User: The target is an SprT-like domain-containing protein from Gammaproteobacteria.

Target sequence: MNRSPAPPAIPLLRLKLEALTRLEQYRRQAERHFGRPLPRPRVRWDLRGSSAGQARFPAAGDPEIRFNAQLLADNGEAFIARTVPHELAHVVVHLLHRGRARPHGPEWRAVMILFGADPKRCHDYDLAQVRQRRMRRFSYRCDCRSHRISAIRHNRMLRGQVYLCRHCGGALRPDPDR

Starting minibinder: EGFEAALDEDDEDDEDDLDEFMAQLARPPTPRNLRRGRRLFRRFQRYERRQDRALERLARSGKSMSELLAILAALAA

Advisor: Every structure and effect on binding discussed here is a computed prediction, presumably a fair guess but not a measurement.

User: What happens with binder mutations E to Y at position 9, R to A at 42, L to D at 55 and E to N at 56?

Advisor: E9 has no steady partner, R42 grazes target M1, L55 rests against target L13 and K16, and E56 against target L20. The mutant ranks far lower than the starting design, which remains the baseline. It cannot be placed reliably on the target. Putting a charge into hydrophobic packing at 55 is one plausible cause.

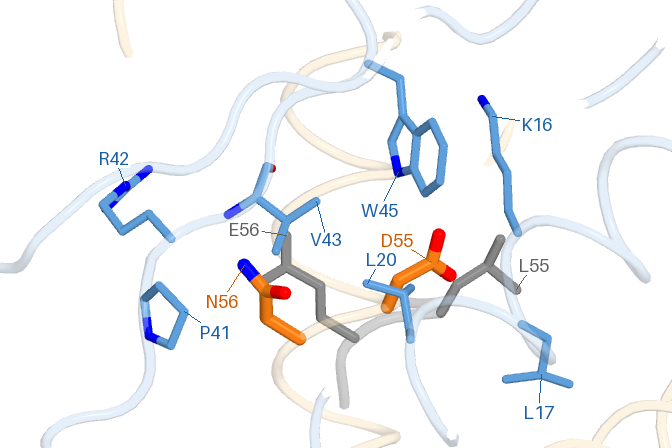
L to D at 55 and E to N at 56, overlaid on the earlier pose near target K16 and L20, with old side chains gray, new ones orange and target residues blue. These views use one predicted model apiece and draw its polar contacts as dashes; only those that persist from model to model count as bonds in the text.

User: How about D to E at position 52, A to L at 59, M to Y at 65 and L to Y at 69?

Advisor: D52 forms a salt bridge with target K16 and touches target W45. A59 meets target L20, M65 target L17, E18 and T21, and L69 target R14. These mutations are predicted to weaken binding greatly. No dependable arrangement emerges, perhaps because larger side chains crowd the interface.

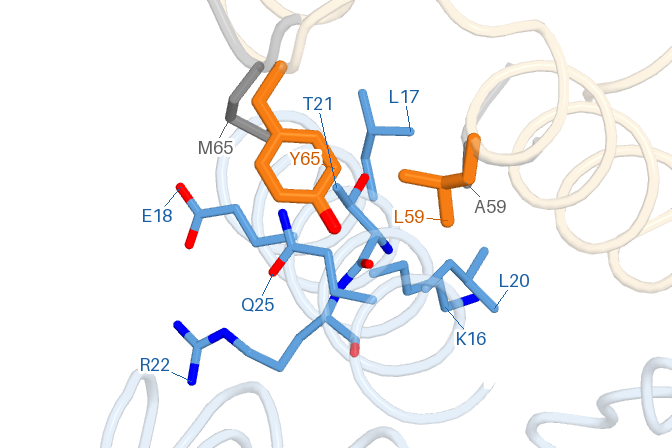
M to Y at 65 and A to L at 59, overlaid on the earlier pose near target L17, L20 and T21.

User: And L to D at position 7, Y to D at 47, E to T at 56 and L to Q at 69?

Advisor: Only E56 and L69 have steady partners, target L20 and R14 respectively. This mutant ranks higher and becomes the baseline. D7, T56 and Q69 just brush target R44, L20 and E18, respectively, while D47 stays free. The binder shifts, so M65 leaves target L17 and binder E48 gains a salt bridge with target K16. That bridge may help, but no single mutation can be credited.

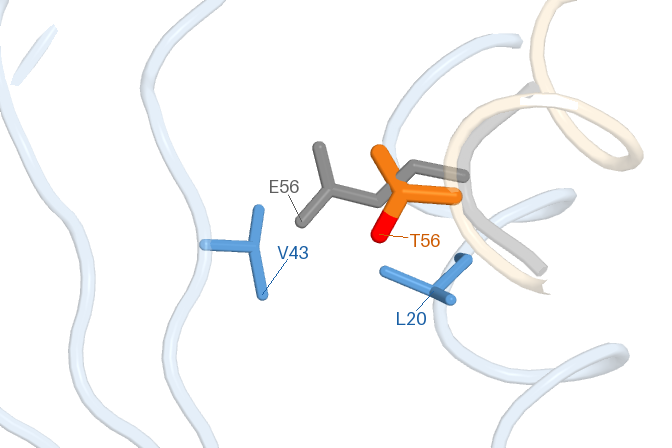
E to T at 56, beside target L20 and V43.

User: What about F to G at position 3 and M to L at 65?

Advisor: F3, in a loop, has no lasting contact in this baseline, while M65 lies against target E18 and T21. The pair is predicted to stabilize the complex and is kept. G3 is also free, and L65 keeps methionine's partners. In a shifted pose, Q69 hydrogen-bonds to the backbone of target R14, and binder F41 leaves target L13. Leucine may seat its helix better, though its effect is not isolated.

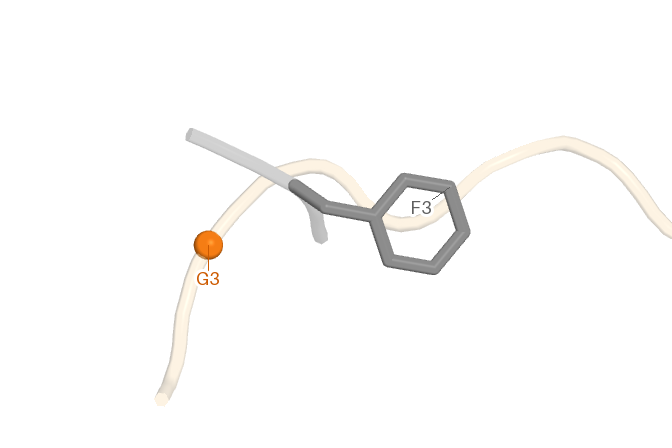
F to G at 3, with the old binder overlaid on the new pose.

User: What does D to P at position 8 do?

Advisor: D8, in the first helix, makes no regular target contact. The ranking is essentially unchanged, so the baseline stays. Proline finds no partner either, which probably explains it.

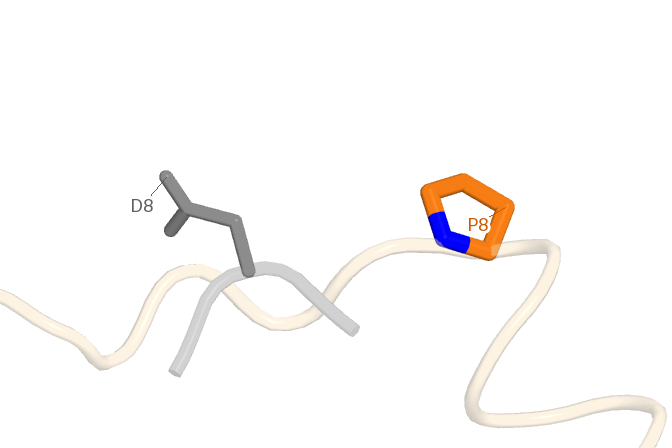
D to P at 8, with the old binder overlaid on the new pose.

User: And Q to P at position 51, L to N at 55 and L to M at 72?

Advisor: All three touch target L13, with L55 also reaching target K16, and L72 target R14 and L17. The complex is predicted to be strongly destabilized, and the binder's placement becomes uncertain. Proline may disrupt the third helix, and asparagine is a poor substitute for leucine's nonpolar surface.

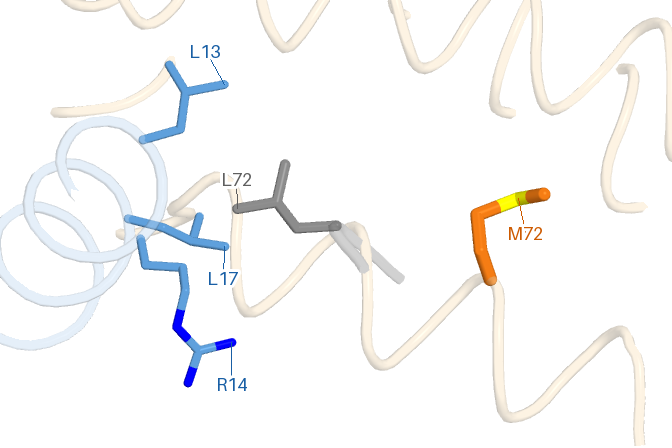
L to M at 72, overlaid on the earlier pose near target L13, R14 and L17.

User: What about E to F at position 4, L to E at 68, L to Y at 72 and A to W at 76?

Advisor: E4 is free. Along the fourth helix, L68 meets target L17, L72 covers target L13, R14 and L17, and A76 touches target I10. The mutant ranks much lower, with no trustworthy pose. A charge beside target L17 or oversized aromatic rings could be responsible.

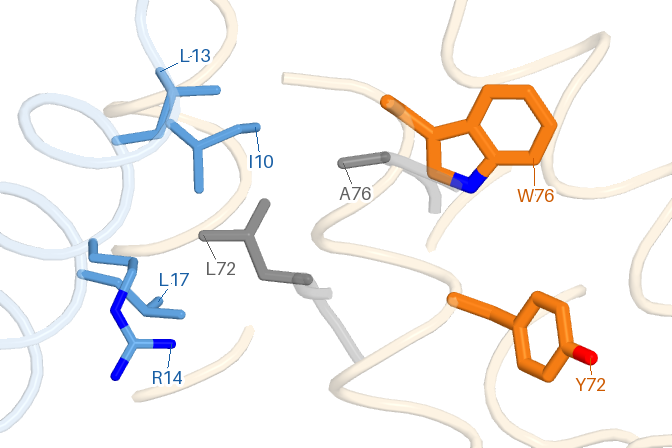
L to Y at 72 and A to W at 76, overlaid on the earlier pose near target I10, L13 and L17.

User: How does A to M at position 76 fare?

Advisor: A76 touches only target I10. Methionine is predicted to strengthen binding and joins the baseline. As the pose shifts, it reaches both I10 and L13 on the target, suggesting that a longer, flexible side chain covers this hydrophobic patch better.

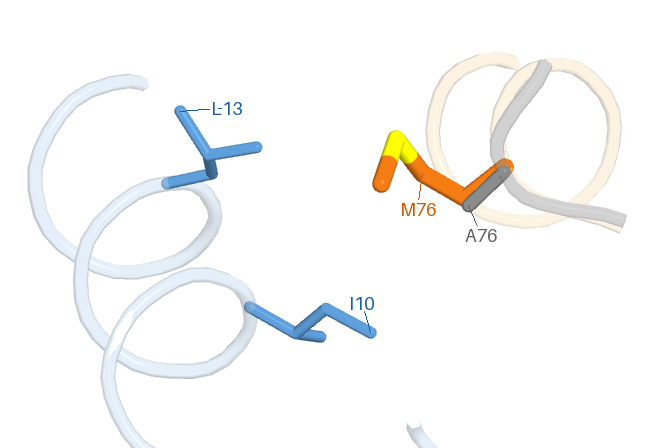
A to M at 76, beside target I10 and L13.

User: And A to P at position 5 with A to D at 6?

Advisor: Neither loop alanine holds a target contact in the baseline. Predicted binding stays about the same, and the pair is not kept. The pose moves, but neither new residue engages the target.

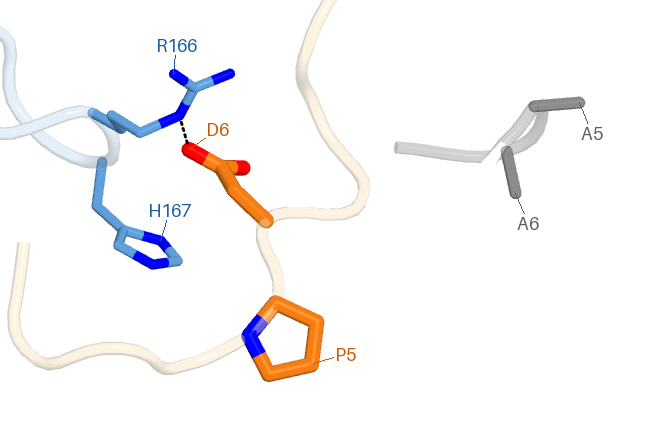
A to D at 6 and A to P at 5 near target R166 and H167, with the old binder overlaid on the new pose.

User: What about R to L at position 49, L to K at 55 and R to H at 60?

Advisor: R49 sits near the like-charged target R44, and L55 against target L13 and K16. R60 leans on target R40 despite their shared charge and hydrogen-bonds to the backbone of target P41. Binding is predicted to weaken sharply, and no reliable placement is found. Losing the leucine packing or that hydrogen bond may outweigh any relief from repulsion.

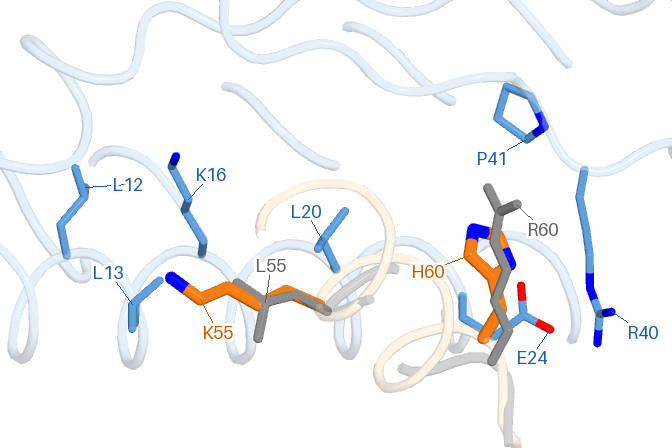
L to K at 55 and R to H at 60, overlaid on the earlier pose near target L13, K16, R40 and P41.

User: How about A to P at position 5, D to P at 8 and Q to T at 51?

Advisor: Only Q51 has a steady partner, target L13. The mutant ranks higher, and all three mutations carry forward. The pose shifts, with T51 still on target L13 and both prolines free. Compact threonine may suit that leucine better, since earlier mutants with these prolines changed little, but it is not tested alone.

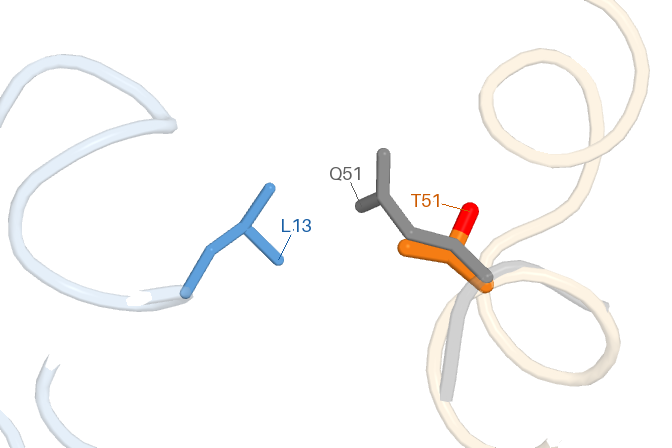
Q to T at 51, beside target L13.

User: And E to D at position 9 with R to A at 36?

Advisor: Neither residue consistently touches the target. The mutant ranks about level with the baseline, which stands. The replacements also stay out of the interface, the likely reason.

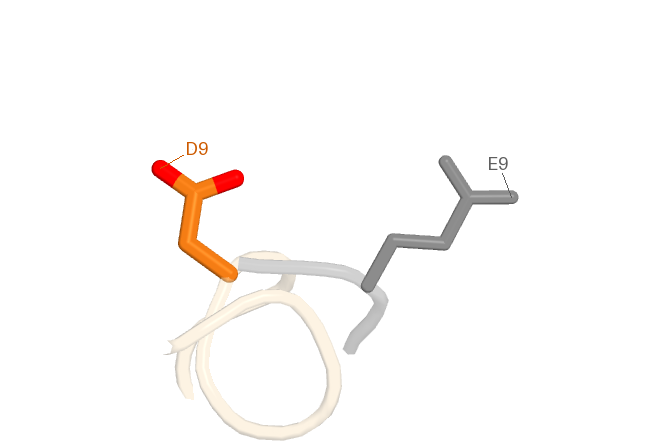
E to D at 9, with the old binder overlaid on the new pose.

User: What about D to E at position 52, A to V at 59, L to Q at 65 and L to V at 72?

Advisor: D52 meets target K16 and W45, A59 target L20, L65 target E18 and T21, and L72 target L13, R14 and L17. This set is predicted to destabilize the complex severely. E52 keeps the salt bridge, V59 still meets target L20, and Q65 hydrogen-bonds to target Q25. However, V72 retains only target L17, and in the shifted pose T51 and L68 lose target L13 and L17, respectively. Thinner hydrophobic packing is the likely cost.

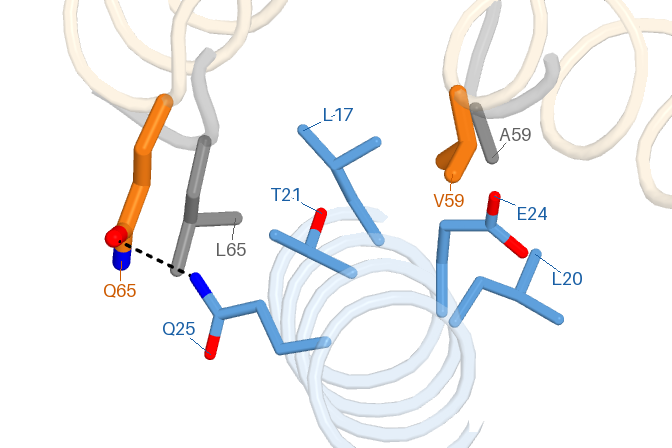
A to V at 59 and L to Q at 65 near target L20, T21 and Q25, with the old binder overlaid on the new pose.

User: And D to E at position 52, T to R at 56 and M to A at 76?

Advisor: D52 contacts target K16 and W45, T56 skims target L20, and M76 now rests on target L13. The mutant ranks far lower. E52 keeps the salt bridge but no longer packs against target K16, R56 lies on target L20, and A76 touches target I10 instead of L13. Undoing the favorable methionine probably contributes, and the longer acid at 52 may too.

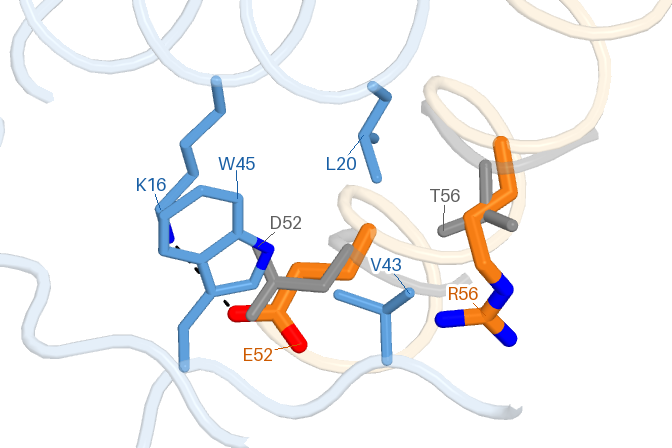
D to E at 52 and T to R at 56, near target K16, L20 and W45.

User: What does I to L at position 71 do?

Advisor: I71 lies in the fourth helix without a steady target partner. Predicted binding hardly changes, so isoleucine stays. Leucine is chemically similar and gains no contact.

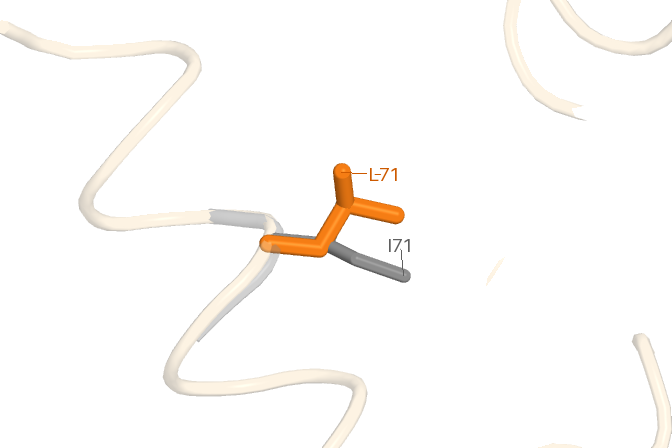
I to L at 71 in the binder.

User: Which design ranks highest overall?

Advisor: The current baseline ranks far higher than the start and has a confidently predicted interface. It carries G3, P5, D7, P8, D47, T51, T56, L65, Q69 and M76.

Its sequence: EGGEPADPEDDEDDEDDLDEFMAQLARPPTPRNLRRGRRLFRRFQRDERRTDRALTRLARSGKSLSELQAILAALMA

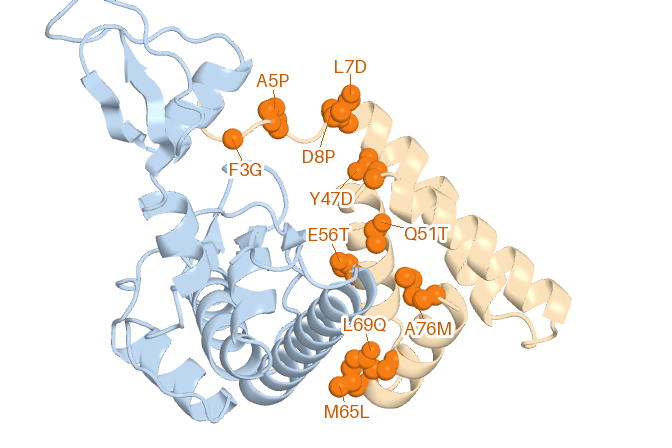
The final complex, with the target pale blue, the binder pale orange and side chains that differ from the start as orange spheres.

User: What does this target want from a binder?

Advisor: The predictions favor nonpolar coverage of the target helix bearing L13, L17, L20 and T21. The binder supplies it with leucines at 55, 65, 68 and 72, compact T51 and A59, and a flexible methionine at 76, the only gain traced to one mutation.

Around that core, they favor acidic binder residues E48 and D52 paired with target K16, and hydrogen-bond donors R60 and Q69 reaching the target backbone at P41 and R14.

They argue against polar or charged replacements at 55 and 68, proline at 51, shrinking 72, lengthening 52, and bulky aromatics along the fourth helix, although each warning comes from combined mutations. Changes confined to positions outside the interface make little predicted difference.